Nanobody swaps against a Sulfuracidifex NTP transferase domain-containing protein

The nanobody covered a surface of helices and loops, mixing exposed hydrophobic side chains with charged ones, on an NTP transferase domain-containing protein from Sulfuracidifex. All structures and binding effects here were model predictions, and experiments might disagree.

Target, possibly one domain of the protein: MSFDVVILAGGKSSRFGCDKCEFKINGATMLDRLNFEFGEPLIVSRHQRGYKREVVEEGRYEGPLKGIKTALNYMKGDKVFLTGCDYPFLTSRLVEHFCDKNFKVVSYYDGRFQPLLSCYSLDYLKQVIGNARKLTDLILMSNEIYLVGYYEVKMLDPYMLSVEDMDSLVSQRRKEEFKVSQILLKESSEILMRS

Starting nanobody: QVQLVESGGGLVQAGDSLRLSCAASGRTFFLTKMGWFRQAPGKERERVASIRLIDGITDYADSVKGRFTISRDNAKRTLYLQMNTLKPEDTAVYYCAALDYFAGLYWGQGTQVTVSS

Here is the predicted structure of the unmutated complex.
Amino acid sequence: MSFDVVILAGGKSSRFGCDKCEFKINGATMLDRLNFEFGEPLIVSRHQRGYKREVVEEGRYEGPLKGIKTALNYMKGDKVFLTGCDYPFLTSRLVEHFCDKNFKVVSYYDGRFQPLLSCYSLDYLKQVIGNARKLTDLILMSNEIYLVGYYEVKMLDPYMLSVEDMDSLVSQRRKEEFKVSQILLKESSEILMRS
Amino acid sequence: QVQLVESGGGLVQAGDSLRLSCAASGRTFFLTKMGWFRQAPGKERERVASIRLIDGITDYADSVKGRFTISRDNAKRTLYLQMNTLKPEDTAVYYCAALDYFAGLYWGQGTQVTVSS
């Protein structure tokens, strides 16, 4: 089953006071990281950023549903994974796990539906997008939903970083940067240097 | 803390072959993907080829398919780009790139490839 990836890069909600997609680690933006991770994802932007596969929404920002509707005109394959810069460490391996399931909607569920950590049948998404009033409608209008929970993700990603949101990562980094460094050192030390 | 060092660039004639190497050093265990990008003067940096390290899945830009081959020697922690049937349009600085699961994207410093007609 083939799938495509859409990165919605037009959101304005941020505790940074700036564009989350342009936040940098080691001199590279989070959007650059996601773009390389997925090869040629479709980037839905509010302004030209210079990506090979990019669509720029002109005019007044009307939220993520408008961006998704626009993106559907460019989609390839049987399924589409919808995400954004809120999950900068999302991996292609996790996305494949979601999109390999034979369901109309496969969503991460952490006590809330996560419409922008979800794989959708492209046909289904085209059928419902015109009637959706909020993102969760994209999930809840389906009669066929698979919820990927914490433990299923942990089996693929023991560190759970792939589903950690950007605001949480930045908040913890500011407050507990030392702890994160100690965790990484503990998990990666002498054994890894031998490999 | 990953360092990437490219080598193998140079001046060649159209139709020639060239092999680029990228040596990765430091804490490389958590690398998930590596690849080659290139940037010609006045142009944006563009993806050339990539390889996902866990399963070896490769991907290529359309402009290089069938001419370029990406590969990796896991024992030597070295990434290769075999470039065959080179064209003047392939002239660029070639950069090695790596994704680290925790630290994000790393870049090498680049190696110049010049293809004369």
């Amino acid at each position: 089953m083939s799938f495509d990836v859409v990165i919605l890069a037009g959101g304005k909600s941020s505790r940074f006071g700036c564009d989350k997609c342009e936040f940098k680690i080691n001199g590279a933006t989070m959007l650059d990281r996601l773009n390389f991770e997925f090869g040629e994802p479709l980037i839905v932007s509010r302004h030209q950023r210079g990506y090979k596969r990019e669509v720029v929404e002109e005019g007044r920002y009307e939220g993520p549903l408008k961006g998704i509707k626009t993106a559907l005109n460019y989609m390839k394959g049987d399924k589409v994974f919808l995400t954004g810069c809120d999950y900068p460490f999302l991996t292609s391996r996790l996305v494949e796990h979601f999109c390999d399931k034979n369901f109309k909607v496969v969503s991460y569920y952490d006590g809330r539906f996560q419409p922008l950590l979800s794989c959708y049948s492209l046909d289904y998404l085209k059928q419902v997008i015109g009637n959706a009033r909020k993102l969760t409608d994209l999930i809840l209008m389906s009669n066929e939903i698979y919820l990927v929970g914490y433990y299923e993700v942990k089996m693929l990603d023991p560190y759970m970083l792939s589903v950690e949101d950007m605001d949480s990562l930045v908040s913890q980094r500011r407050k507990e940067e030392f702890k994160v460094s100690q965790i990484l050192l503990k998990e990666s030390s002498e054994i890894l240097m031998r490999s | 803390q990953v360092q990437l060092v490219e080598s193998g660039g140079g001046l060649v004639q159209a139709g020639d072959s060239l092999r680029l190497s990228c040596a990765a050093s430091g804490r490389t265990f958590f690398l998930t993907k590596m690849g080659w990008f290139r940037q010609a003067p006045g142009k944006e940096r563009e993806r050339v080829a990539s390889i996902r390290l866990i399963d070896g899945i490769t991907d290529y830009a359309d402009s290089v398919k069938g001419r370029f081959t990406i590969s990796r020697d896991n024992a030597k922690r070295t990434l290769y780009l075999q470039m065959n049937t080179l064209k003047p349009e392939d002239t660029a600085v070639y950069y090695c790139a790596a994704l680290d699961y925790f630290a994000g994207l790393y870049w090498g410093q680049g190696t110049q490839v010049t293809v004369s007609s």

Numbering ran sequentially along each chain, with no antibody scheme. Each mutant was made from, and compared with, the template, meaning the best design so far.

Mutant 1. K33D replaced a CDR1 lysine that lay against target F36 and hydrogen-bonded to the backbone of F36 and E37. The prediction was that binding went sharply down, and no reliable pose emerged. Aspartate probably could not replace those bonds, and it brought negative charge toward E37.

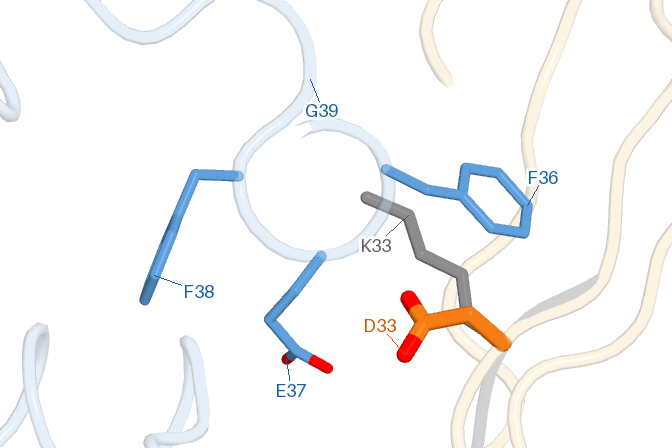
K33D laid onto the earlier pose near target F36 and E37, with the old side chain gray, the new one orange and target residues blue. Only one of the repeated predictions is pictured each time, with dashes for its possible hydrogen bonds; a bond that most other predictions lack is treated as absent in the text.

Mutant 2. F29L, G35R and D100S came together. In CDR1, F29 grazed target L192 and S195 and G35 grazed F36, while D100 in CDR3 had no lasting contact. The binder ended up binding far worse in the model, without a settled pose. Arginine may have crowded F36, but no swap was tested alone.

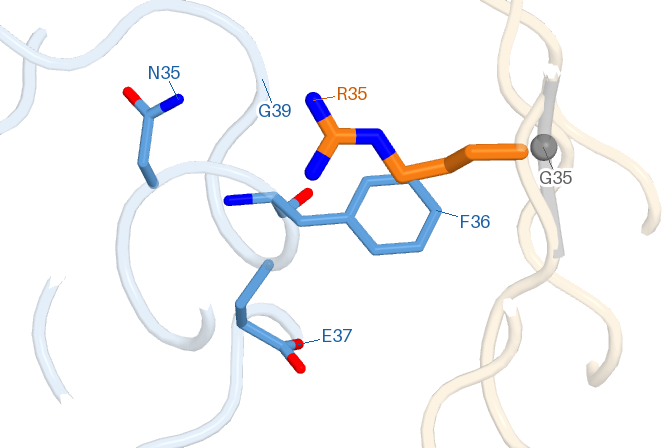
G35R laid onto the earlier pose near target N35, F36 and E37.

Mutant 3. D59E lengthened a CDR2 residue that only brushed target G39. Predicted binding was much weaker, and the binder could not be placed with confidence. So faint a contact did not explain the loss.

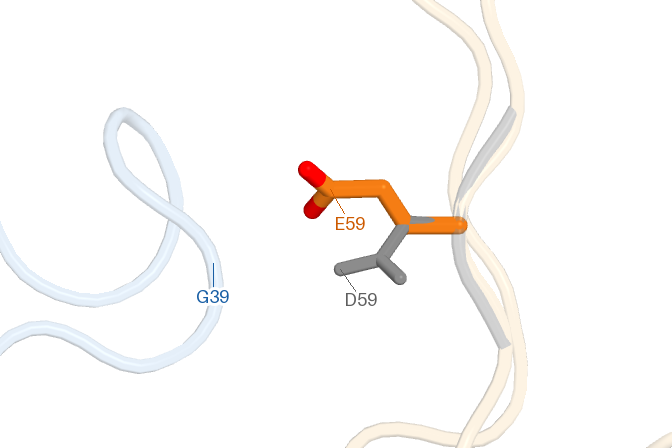
D59E laid onto the earlier pose beside target G39.

Mutant 4. F102Y added a hydroxyl to the CDR3 ring resting on target Y159, L161 and L184. The template remained by far the better predicted binder, and the mutant had no dependable pose. A polar group may have suited this hydrophobic patch poorly.

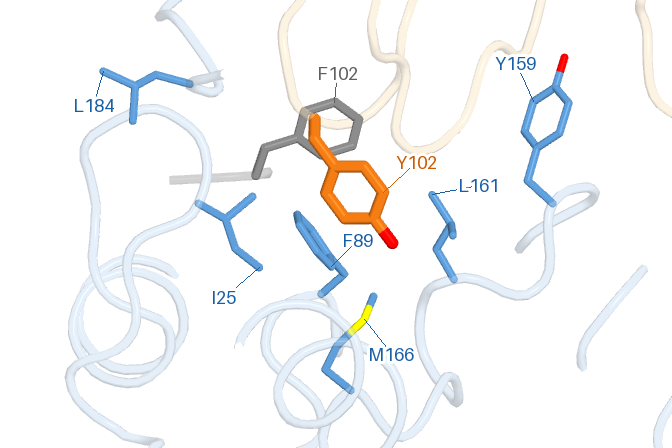
F102Y near target Y159, L161 and L184.

Mutant 5. F102I put a branched aliphatic side chain in place of the same ring. Computed affinity came out far behind the template's, again with an uncertain pose. Hydrophobicity alone was apparently not enough in this template.

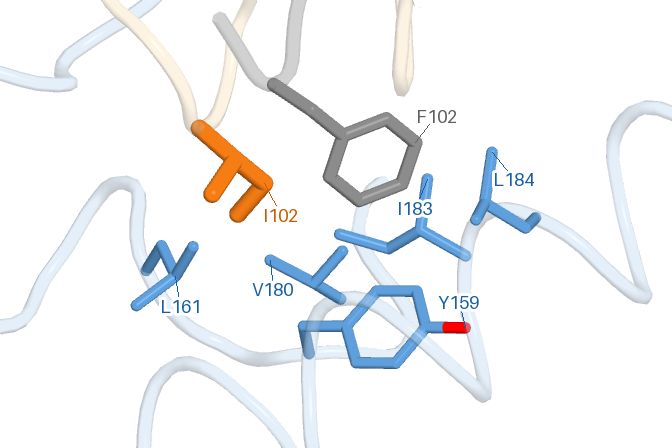
F102I near target Y159, L161 and L184.

Mutant 6. R27H replaced a CDR1 arginine that touched and hydrogen-bonded to target S188. Predicted binding resembled that of the template, which was retained. Histidine merely grazed target E187, suggesting that the S188 bond had contributed little.

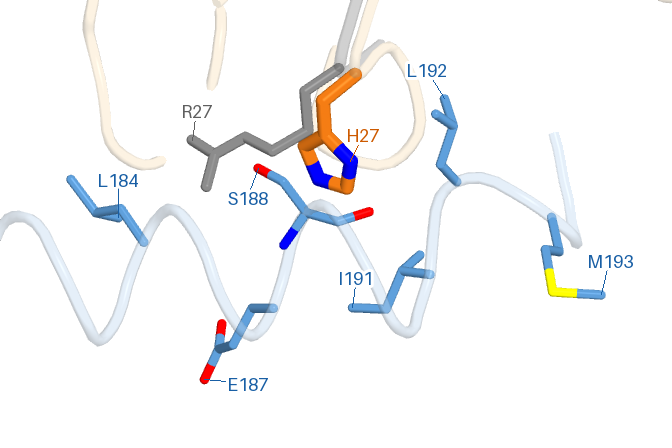
R27H near target E187 and S188.

Mutant 7. F29D put an acid in place of the CDR1 phenylalanine that grazed target L192 and S195. The prediction was that binding went up, and this became the template. D29 made no persistent contact, so the gain had no direct explanation, though a largely unburied ring may have been a liability.

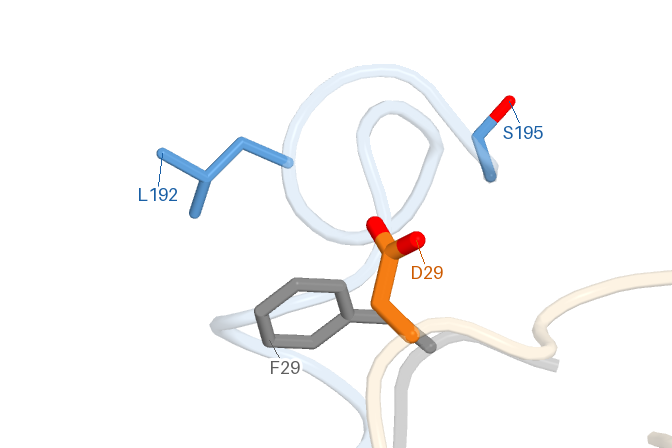
F29D near target L192 and S195.

Mutant 8. L99F enlarged a CDR3 leucine nestled against target F36 and E37. The binder ended up with far worse predicted binding and no trustworthy pose. The ring was probably too bulky for that space.

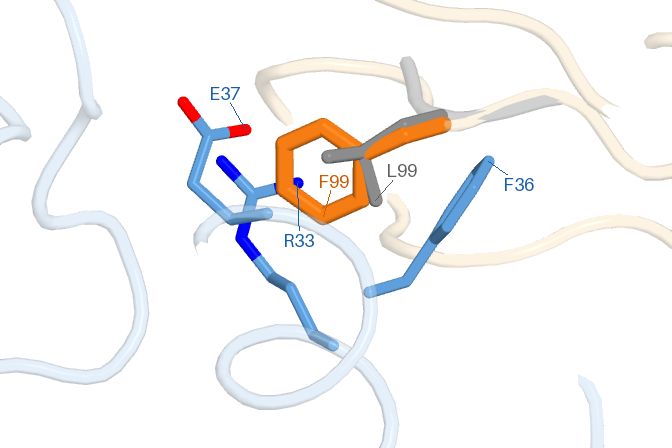
L99F laid onto the earlier pose near target R33, F36 and E37.

Mutant 9. R27F, R52K and F102A were combined. In this template, R27 hydrogen-bonded to target S189 and formed a salt bridge with E190. R52 in CDR2 did likewise with S92 and E96, and F102 lay on Y159. Modelled binding was much weaker, with no reliable pose. Losing the R52 guanidinium or the F102 ring could have been responsible, but the effects were not separated.

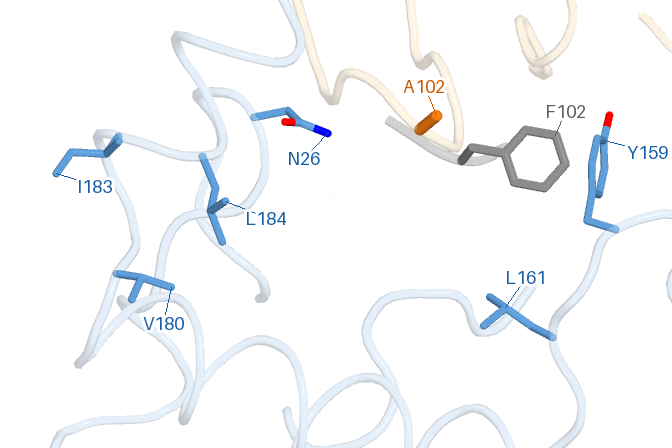
F102A near target Y159, L161 and L184.

Mutant 10. T32H, I54D and A97G changed a residue in each CDR. T32 had no stable contact, I54 leaned on target R93, and A97 on target F36. The template was outperformed in the prediction, and all three swaps were carried forward. H32 hydrogen-bonded to target E37 and touched T91, D54 added a salt bridge to the contact with R93, and G97 only brushed F36. The pose shifted: binder E46 paired with target K52, while binder K33 lost its bond to the F36 backbone and Y101 let go of target D157. Better polar pairing plausibly helped, though no single swap could be credited.

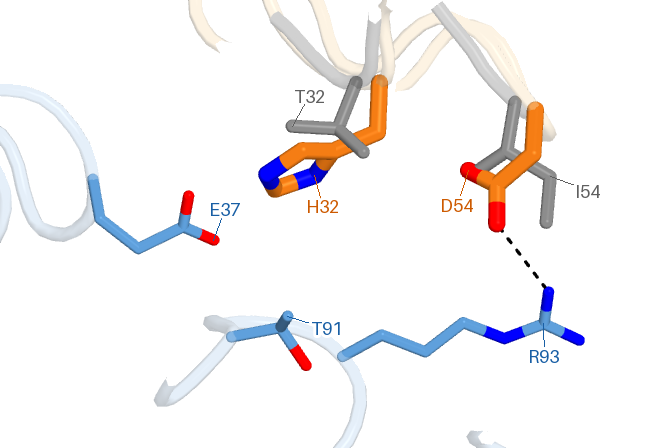
T32H and I54D near target E37, T91 and R93.

Mutant 11. R52I removed the CDR2 arginine that hydrogen-bonded to target S92, lay along R93 and formed a salt bridge with E96. Predicted affinity came out far behind. Isoleucine hardly reached S92, and the pose moved, parting binder H32 from target T91 and binder R47 from target E40. The arginine's reach and charge probably anchored this side.

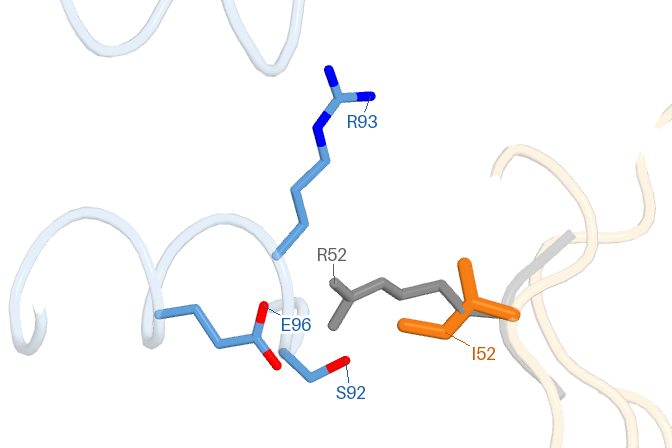
R52I near target S92, R93 and E96.

Mutant 12. R27K kept the positive charge of a residue now forming a salt bridge with target E187. Computed binding resembled that of the template, which stayed. Lysine found no steady partner, and binder E44 and E46 lost contact with target G50 and K52. The E187 bridge seemed dispensable.

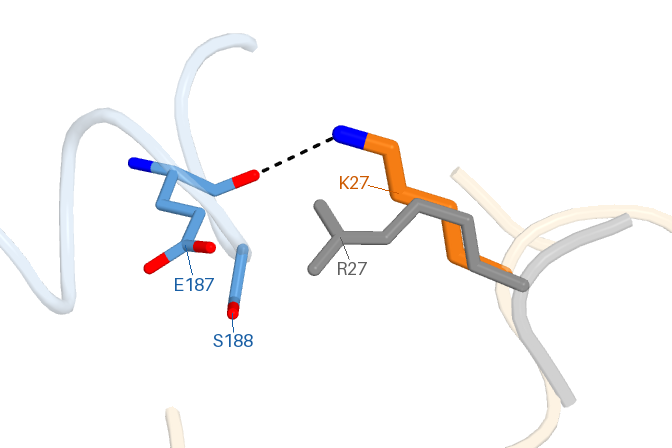
R27K near target E187 and S188.

Mutant 13. R27F, this time alone, exchanged the same E187-bridging arginine for an aromatic ring. The prediction was that binding went up, making this the template. F27 had no lasting target contact. Elsewhere, binder E44 and E46 settled against target Y51 and K52, and the Y101 backbone bonded to target R33, while binder A103 lost R33 and F89, and R47 lost its packing against E40. The benefit was presumably indirect, perhaps through the shape of CDR1.

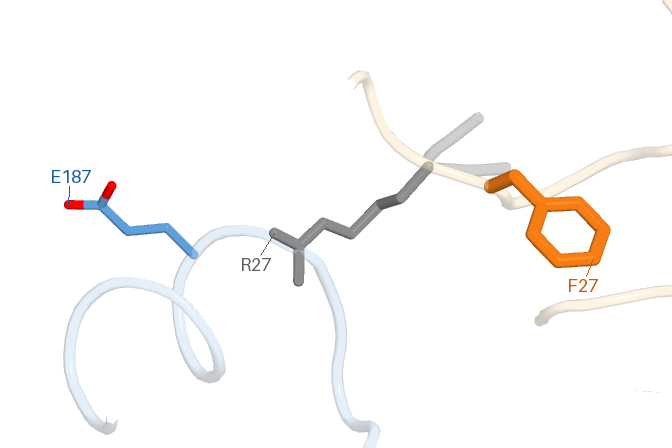
R27F near target E187.

Mutant 14. A98D introduced a charge at a CDR3 alanine that lightly touched target F36. The binder ended up binding far worse in the model, with no convincing pose. A carboxylate was probably costly to bury beside that ring.

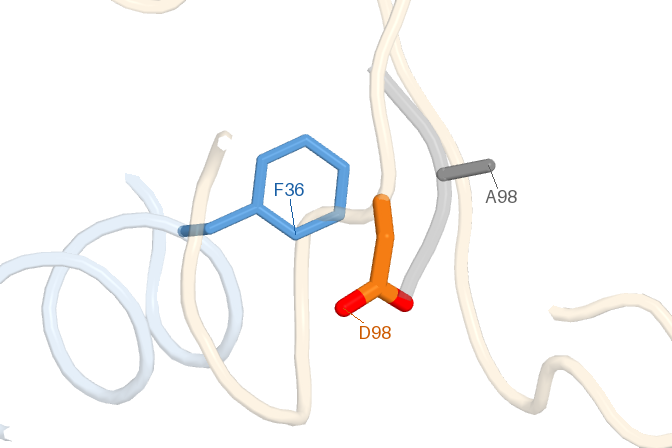
A98D laid onto the earlier pose beside target F36.

Mutant 15. F102I was repeated on the current template, where the ring lay on target Y159, L161 and L184. Predicted binding was about the same, and F102 was kept. I102 instead met target Q182 and L185 and made a backbone hydrogen bond to N26, while binder Y101 lost its bonds to R33 and D157. The intervening swaps may have permitted an alternative seating unavailable in mutant 5.

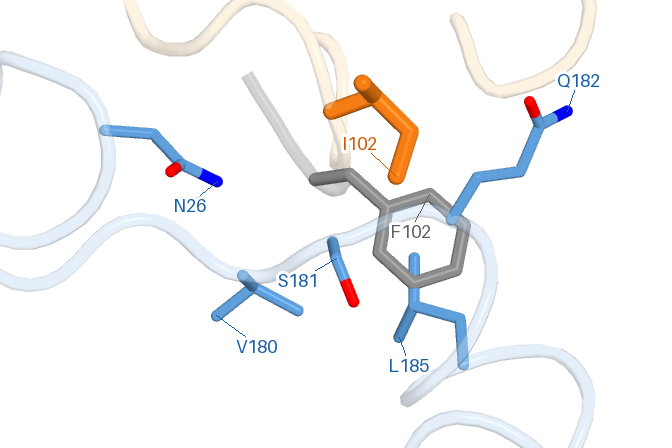
F102I near target N26, Q182 and L185, with the old binder laid onto the new pose.

The best design was mutant 13, carrying R27F, F29D, T32H, I54D and A97G. It had a confidently modelled interface and was predicted to bind far better than the starting nanobody.

Final sequence: QVQLVESGGGLVQAGDSLRLSCAASGFTDFLHKMGWFRQAPGKERERVASIRLDDGITDYADSVKGRFTISRDNAKRTLYLQMNTLKPEDTAVYYCGALDYFAGLYWGQGTQVTVSS

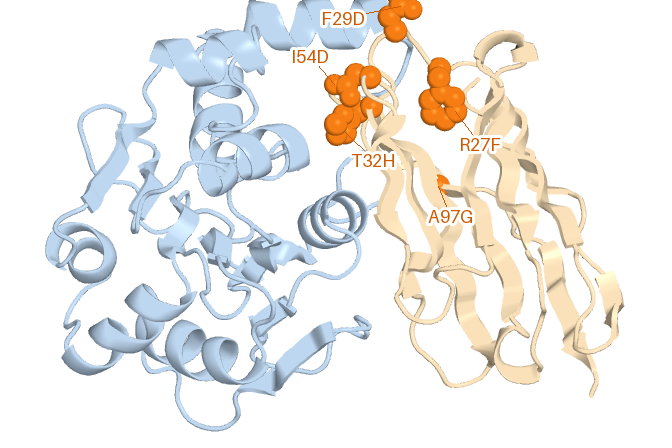
The final complex, with the target pale blue, the binder pale orange and side chains that differ from the start as orange spheres.

The predictions favored enclosing target F36 with binder K33, F37, L99, L105 and W107, and covering the target's Y159, L161 and L184 patch with F30, Y101 and F102. Phenylalanine was the safest choice at 102, with isoleucine tolerated only in the later template. Around these patches, the favored design paired binder K33 and H32 with target E37, R52 with S92 and E96, D54 with R93, and E46 with K52, although H32 and D54 were never tested singly. Binder positions 27 and 29 did best with phenylalanine and aspartate, neither in steady contact with the target. The predictions argued against acids at binder positions 33 and 98, a ring at 99, a hydrophobic replacement for R52, and, at least in the starting design, tyrosine at 102 or glutamate at 59.